The starting design is a 91-residue minibinder of four helices, set against a CENP-V/GFA domain-containing protein from Acinetobacter.

Target sequence: MSLEISCSCQHNKLVLNGPVIMRFICHCLICQNVYKAPYADVVVAWKNDIVATKPQTLEFKKFRMPPAVNRGLCTQCQKPVYGYLKSYVKHDLAFIPAQNFKDPSVLPKPCLHEFYHRAVSPIEDGLPKYYGYMHSMFGLSKALIKSLHSL

Starting binder: GPPPSYFRLDEEEMARFLQELADESGGNAEYFGAAIHLMFLGMADEPDEDPAQIRLFFRAAGKQLDASSSADFRSFRDRFRELFDRFRRRQ

Backbone model:
């Protein structure tokens, strides 16, 4: 089943032709700045499963020195469309704003919060909350591997 | 003030975390490689980066990657070293 994705101004329209691997909440400062929000609600998928349904009007840029997520921003509304992380093994990961899905009811629940030491406000949702970079990335990496095995 | 202690791992903790990820991957090089890349990305996103933590991570991850004969892991190991060299020059 293909899942429809668009930026809020609808200039970028894409489909995800593959599974949603997982979903998580990121409180890091780059995400707060890029999403213009207290946190980012992020869906993980394979980059190669994302297909534009019309010519794309987005620009990929990095907001830090490598390693960095390549973040695709709509050239019209300047909001994130999707980002990707270059894999040096086989397949690139994609990071898609959950709000860009036309039908968010088909998405899994978020499974964790990372970089919670940067949270603007507490969130009482019973999910695991990781503080600091090593614990956050360990938590995310473990969740990613478990999710990949469950596909 | 200095970062809380949970931001720092000793050598045993780092090796344990990396071994857990390797075990969880079940020998799947793509899954382990993706996890390692996420770990590296997270280390570099923290404003108070600790070069000793970064060096510890690269050493421990390198040992896990060197244990593999997979061509995919050899290519990743070479790129991983390049990323570490760029990080070191930035410091």
């Amino acid at each position: 089943m293909s899942l429809e994705i668009s930026c809020s101004c609808q200039h970028n329209k894409l489909v995800l032709n593959g599974p949603v691997i997982m979903r998580f909440i990121c409180h890091c400062l780059i995400c707060q700045n890029v999403y213009k929000a207290p946190y980012a609600d992020v869906v993980v998928a394979w980059k190669n499963d994302i297909v534009a349904t019309k010519p794309q009007t987005l620009e990929f840029k990095k907001f830090r020195m490598p390693p960095a997520v390549n973040r695709g921003l709509c050239t019209q509304c300047q909001k994130p469309v999707y980002g990707y992380l270059k894999s040096y093994v086989k397949h690139d990961l994609a990071f898609i704003p959950a709000q860009n899905f036309k039908d968010p009811s088909v998405l899994p629940k978020p499974c964790l919060h990372e970089f919670y030491h940067r949270a603007v406000s507490p969130i009482e949702d019973g999910l695991p909350k990781y503080y600091g970079y090593m614990h956050s990335m360990f938590g995310l990496s473990k969740a990613l591997i478990k999710s990949l095995h469950s596909l | 003030g200095p970062p809380p202690s949970y931001f720092r791992l000793d050598e045993e903790e780092m090796a344990r975390f990396l071994q857990e990820l390797a075990d969880e991957s079940g020998g799947n090089a793509e899954y382990f490689g993706a996890a390692i890349h996420l770990m590296f990305l997270g280390m570099a996103d923290e404003p108070d980066e600790d070069p000793a933590q970064i060096r510890l991570f690269f050493r421990a991850a390198g040992k896990q990657l060197d244990a593999s004969s997979s061509a995919d892991f050899r290519s990743f190991r070479d790129r991983f070293r390049e990323l570490f060299d760029r990080f070191r020059r930035r410091q």

The binder's helix 2 runs through the middle of the interface. Helix 1 lies along the target helix spanning Met134 to His149, helix 3 touches target Met134, and helix 4 meets the target loops around Met65 and Tyr88.

All structures and binding outcomes here come from computation, not measurement. Each variant makes substitutions in the baseline, the best binder so far.

## Variant 1: positions 20, 39 and 45

What do Glu20Asp, Met39Glu and Asp45Ser do together?

Result: Computed binding goes down. Met39 packs against target Met137 and Phe138, and glutamate brings a charge into this greasy patch, although it forms hydrogen bonds. Ser45 gives up the salt bridge to target Arg64, while position 20 has little contact either way. Both the new charge and the lost bridge could be responsible.

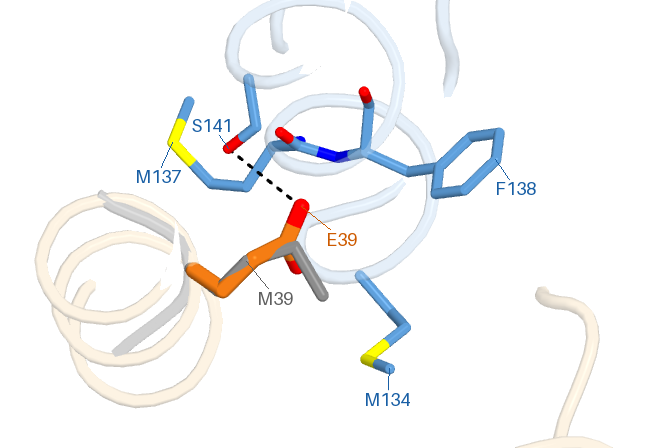
Met39Glu beside target Met134, Met137, Phe138 and Ser141, with the old side chain gray, the new one orange and the target's residues blue. The close-ups each come from a single predicted structure, whose polar contacts are dashed; a bond that most other predictions lack is treated as absent in the text.

## Variant 2: positions 9, 25 and 35

How does the binder fare with Leu9Ala, Ser25Leu and Ala35Leu?

Result: The set is predicted to diminish binding sharply, and no reliable pose emerges. In the baseline, Leu9 covers target Met134, Ser25 is peripheral, and Ala35 sits against target Ser141 and Ile145. Leucine may be too bulky at 35, though the effects cannot be separated.

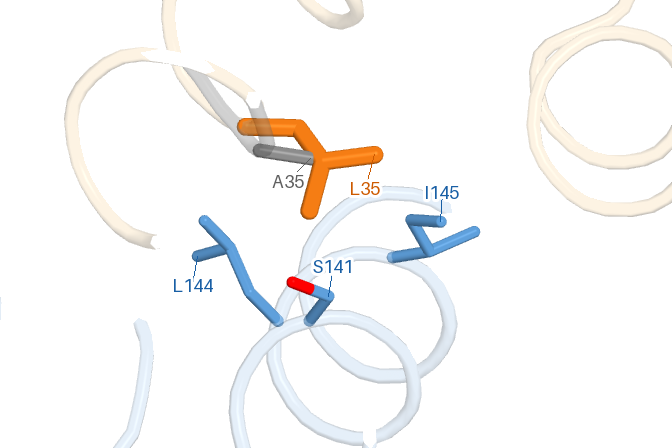
Ala35Leu near target Ser141, Leu144 and Ile145.

## Variant 3: position 57

What follows from Phe57Glu in helix 3?

Result: It is predicted to destabilize the complex. The phenylalanine rests on target Met134, whereas the glutamate only grazes target Arg64, and the binder shifts. A nonpolar side chain here probably helps seat the binder.

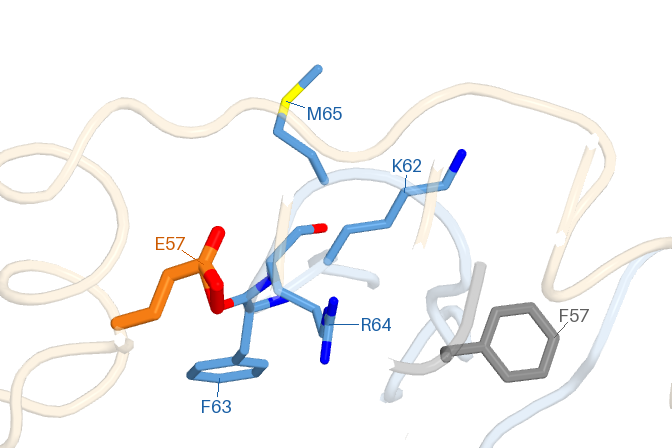
Phe57Glu near target Lys62, Phe63, Arg64 and Met65, with the old binder overlaid on the new pose.

## Variant 4: position 90

What is the effect of reversing a charge with Arg90Glu?

Result: Computed binding holds level. Arg90 in helix 4 lies near the like-charged target Arg64. Glutamate removes that pairing and still touches target Met65, so any repulsion seems minor.

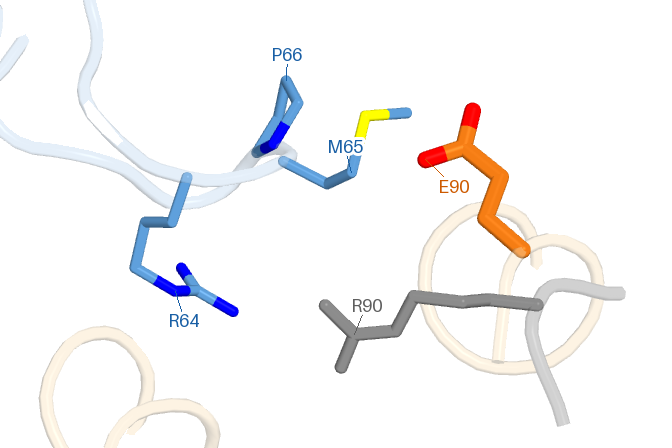
Arg90Glu beside target Arg64, Met65 and Pro66.

## Variant 5: position 7

Does adding a hydroxyl with Phe7Tyr matter?

Result: Predicted binding is essentially unchanged. This loop residue loses its packing on target His117 and Gly132, while binder Glu49 and Arg90 gain hydrogen bonds to the target that may compensate.

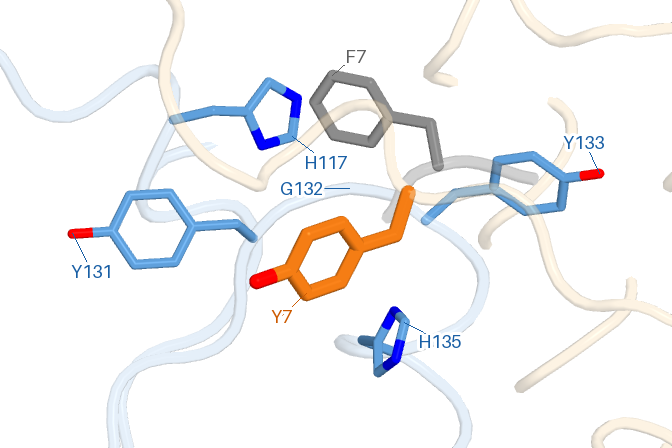
Phe7Tyr with target His117, Tyr131, Gly132, Tyr133 and His135.

## Variant 6: positions 38, 40 and 44

What happens with Leu38Ala, Phe40Tyr and Ala44Asp in helix 2?

Result: The combination is computed to be unfavorable. Leu38 fills a hydrophobic pocket of target Leu93, Phe95, Leu140 and Leu144, which alanine hardly reaches. Tyr40 stays on target Pro67, and Asp44 touches target Arg64 without alanine's backbone hydrogen bond. The emptied pocket is a plausible cause, though not an isolated one.

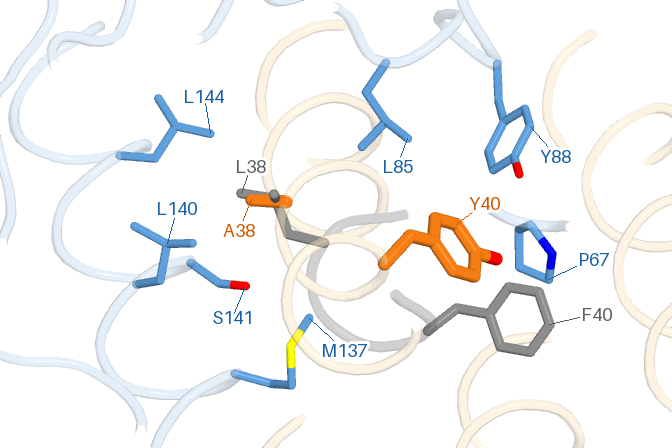
Leu38Ala and Phe40Tyr among target Pro67, Leu85, Tyr88, Met137, Leu140 and Leu144.

## Variant 7: position 38

How does Leu38Phe suit the same pocket?

Result: The substitution is computed to be neutral. The ring keeps contact with target Phe95 and Leu140, suggesting that nonpolar bulk matters more than exact shape.

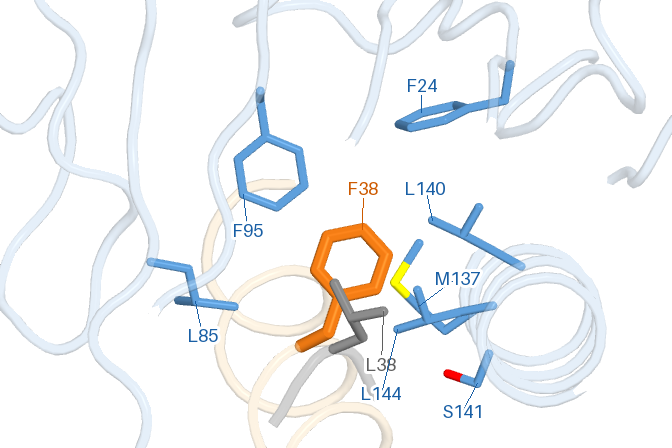
Leu38Phe with target Phe24, Leu85, Phe95, Met137, Leu140 and Leu144.

## Variant 8: positions 38, 42 and 57

What comes of Leu38Ser, Gly42Ala and Phe57Thr?

Result: Computed binding goes down steeply, leaving the pose uncertain. Small polar side chains replace both the pocket leucine and the ring on target Met134, which likely strips away important hydrophobic packing. Alanine adds just a methyl near target Phe115.

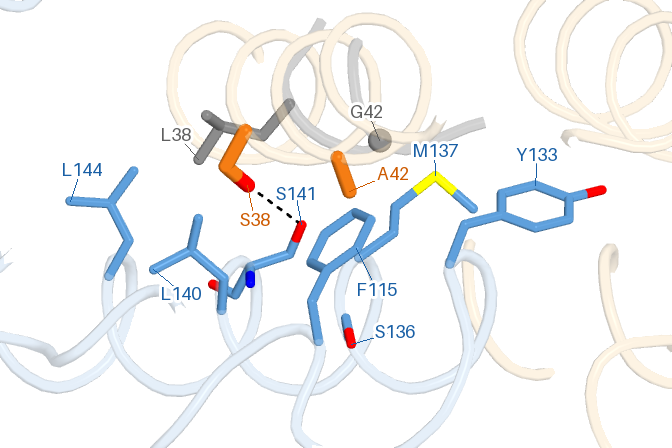
Leu38Ser and Gly42Ala near target Phe115, Tyr133, Met137, Leu140 and Leu144.

## Variant 9: positions 31, 42 and 44

How does helix 2 respond to Tyr31Ala, Gly42Ser and Ala44Arg?

Result: These are predicted to diminish binding, and the binder cannot be placed reliably. Ala31 lacks the ring that lay on target Leu148 and His149, Ser42 adds a hydroxyl near target Met137, and Arg44 adds positive charge beside target Arg64. Any of them might contribute.

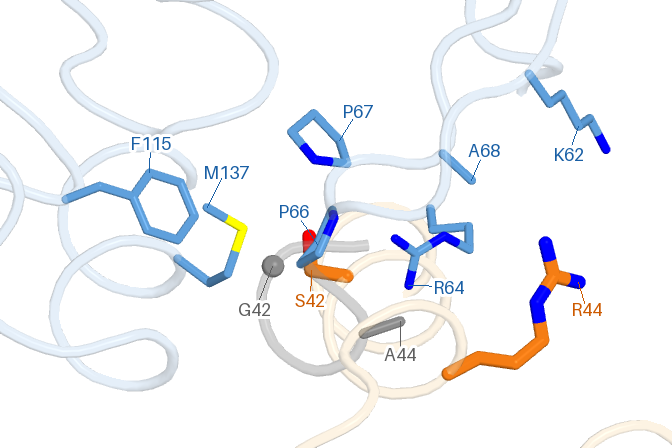
Ala44Arg and Gly42Ser near target Lys62, Arg64, Pro67, Phe115 and Met137.

## Variant 10: position 6

What does Tyr6Val do in the N-terminal loop?

Result: Computed binding stays about the same. Tyrosine contacts target Tyr131, Gly132 and His135, while valine merely brushes the last of these. The ring's contacts apparently contribute little.

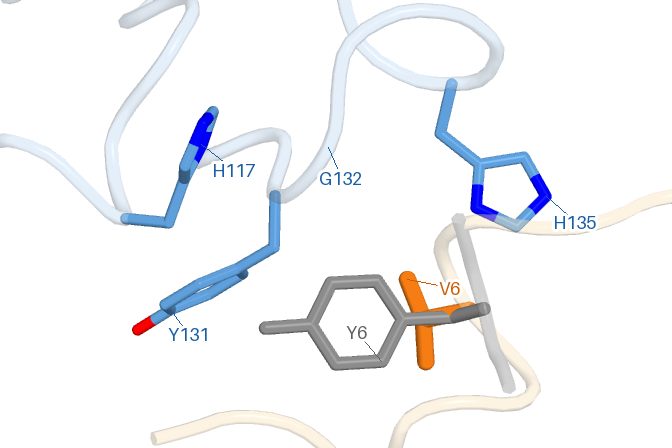
Tyr6Val beside target His117, Tyr131, Gly132 and His135.

## Variant 11: positions 42, 76 and 79

What about Gly42Ala, Phe76Trp and Arg79Pro?

Result: The complex is predicted to be about as stable as before. Ala42 fits against target Phe115, Tyr133 and Met137, and Trp76 keeps the packing on target Tyr88 and Val89. Pro79 mostly loses touch with target Tyr88, so gains and losses may cancel. Ala42 alone is thus an unlikely explanation for variant 8.

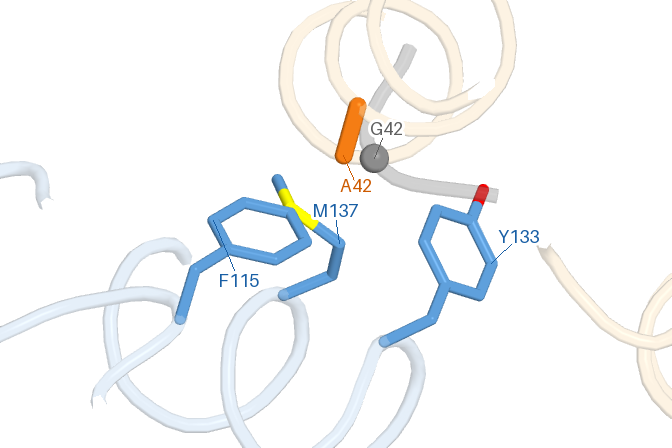
Gly42Ala with target Phe115, Tyr133 and Met137.

## Variant 12: positions 24, 35 and 39

Where do Glu24Tyr, Ala35Ser and Met39Arg lead?

Result: They are predicted to destabilize the complex severely, with no trustworthy pose. All three original residues lie along the target helix, between Met137 and His149. As in variant 1, a charge replaces Met39, a possible cause, though the other two substitutions may share the cost.

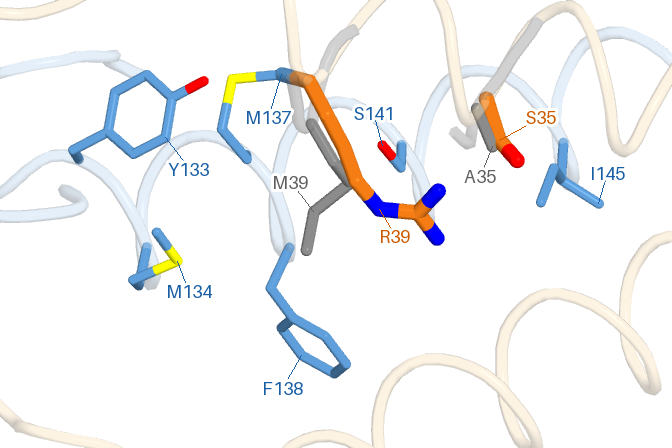
Met39Arg and Ala35Ser near target Met134, Met137, Phe138, Ser141 and Ile145.

## Variant 13: positions 30, 79 and 90

What changes with Glu30Ser, Arg79Lys and Arg90Asp?

Result: Predicted binding hardly moves. Ser30 loses glutamate's hydrogen bonds to target His91, Lys79 stays on target Tyr88, and Asp90 slips off target Met65. The lost contacts appear dispensable.

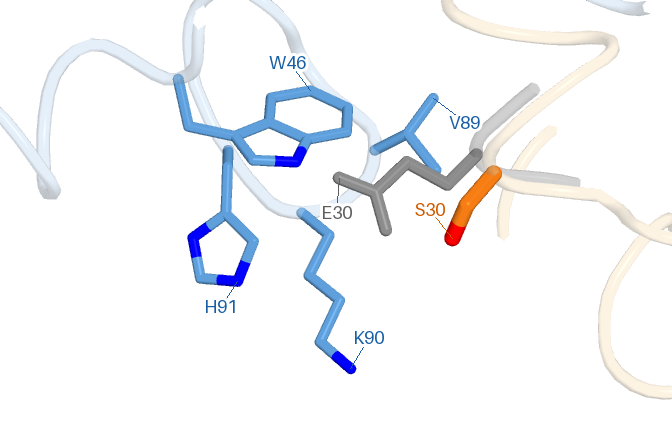
Glu30Ser near target Trp46, Val89, Lys90 and His91.

## Variant 14: position 90

Does the uncharged Arg90Gln make a difference?

Result: It too is computed to be neutral. Glutamine only skims target Met65 and Pro66. Positive, negative and uncharged residues all fare alike here.

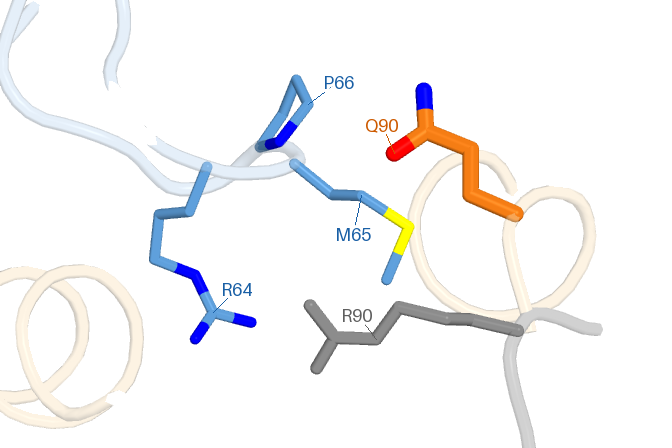
Arg90Gln beside target Arg64, Met65 and Pro66.

## Variant 15: position 6

How does the loop take Tyr6Asp?

Result: Computed binding is again steady. Aspartate makes no lasting target contact, and binder Pro3 and Pro4 settle on target Tyr131 instead. The loop seems able to rearrange at little cost.

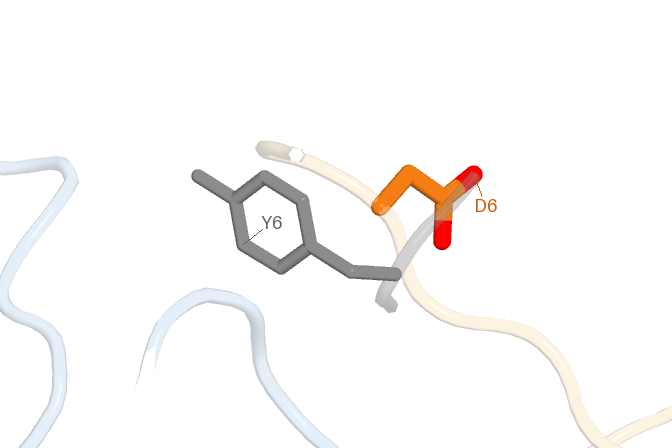
Tyr6Asp, with the old binder overlaid on the new pose and no target residue close enough to draw.

## Variant 16: position 34

What does Ala34His do in helix 2?

Result: It is predicted to boost binding greatly and becomes the baseline. Alanine scarcely reaches target Leu93 and Leu144. Histidine packs against target Trp46 and Leu93 and hydrogen-bonds to the backbone of target His91. Its flat, polar ring probably fills spare room while satisfying a backbone group, outweighing some lost packing on target Ile145 and Lys146.

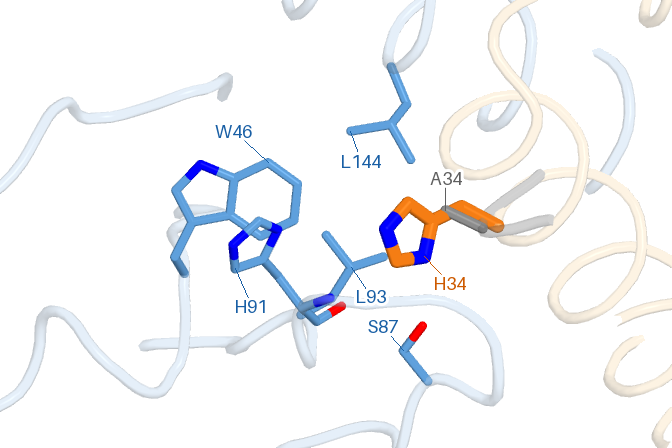
Ala34His among target Trp46, Ser87, His91, Leu93 and Leu144.

## Variant 17: positions 17, 46 and 66

With His34 in place, what do Phe17Leu, Glu46Asn and Asp66Glu do?

Result: Computed binding goes up, and all three are kept. Leu17 stays on target Phe138 but leaves target His135. Asn46 packs on target Tyr133 without the hydrogen bond that glutamate makes in the baseline, and position 66 remains out of contact. Binder His34, Pro47 and Phe57 gain packing, but the contacts do not reveal which substitution helps.

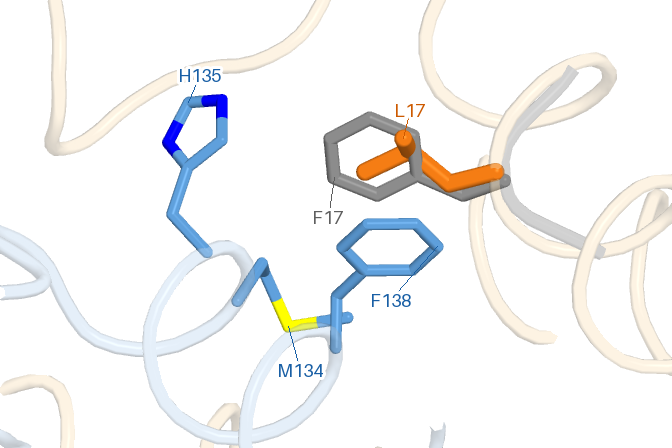
Phe17Leu beside target Met134, His135 and Phe138.

## The final design

The best design overall carries Phe17Leu, Ala34His, Glu46Asn and Asp66Glu. Its interface is modelled with confidence, and its predicted binding is far stronger than that of the start.

Final binder: GPPPSYFRLDEEEMARLLQELADESGGNAEYFGHAIHLMFLGMADNPDEDPAQIRLFFRAAGKQLEASSSADFRSFRDRFRELFDRFRRRQ

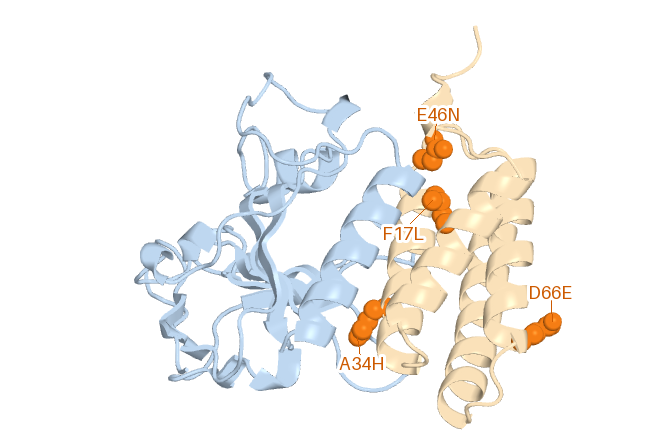
The whole final complex, with the target pale blue, the binder pale orange and the side chains that differ from the start as orange spheres.

## What this target wants

The predictions favor a largely hydrophobic interface centered on binder helix 2. The clearest preference is for histidine at 34, reaching target Trp46, Leu93 and the His91 backbone. Position 38 suits leucine or phenylalanine near target Leu140, and Phe57 belongs on target Met134, where glutamate is unfavorable.

On evidence from combined substitutions only, the predictions also favor Met39 on target Met137 and Phe138, Tyr31 on target Leu148, and alanine at 35 and 44. Leu17, Asn46 and Glu66 are supported as a set. Binder positions 6 and 90 accept varied side chains, and 7, 30, 76 and 79 tolerate those tried.

The changes to avoid, by these predictions, are a charge at 39 or 57, a small side chain at 38 and, more tentatively, added bulk at 35.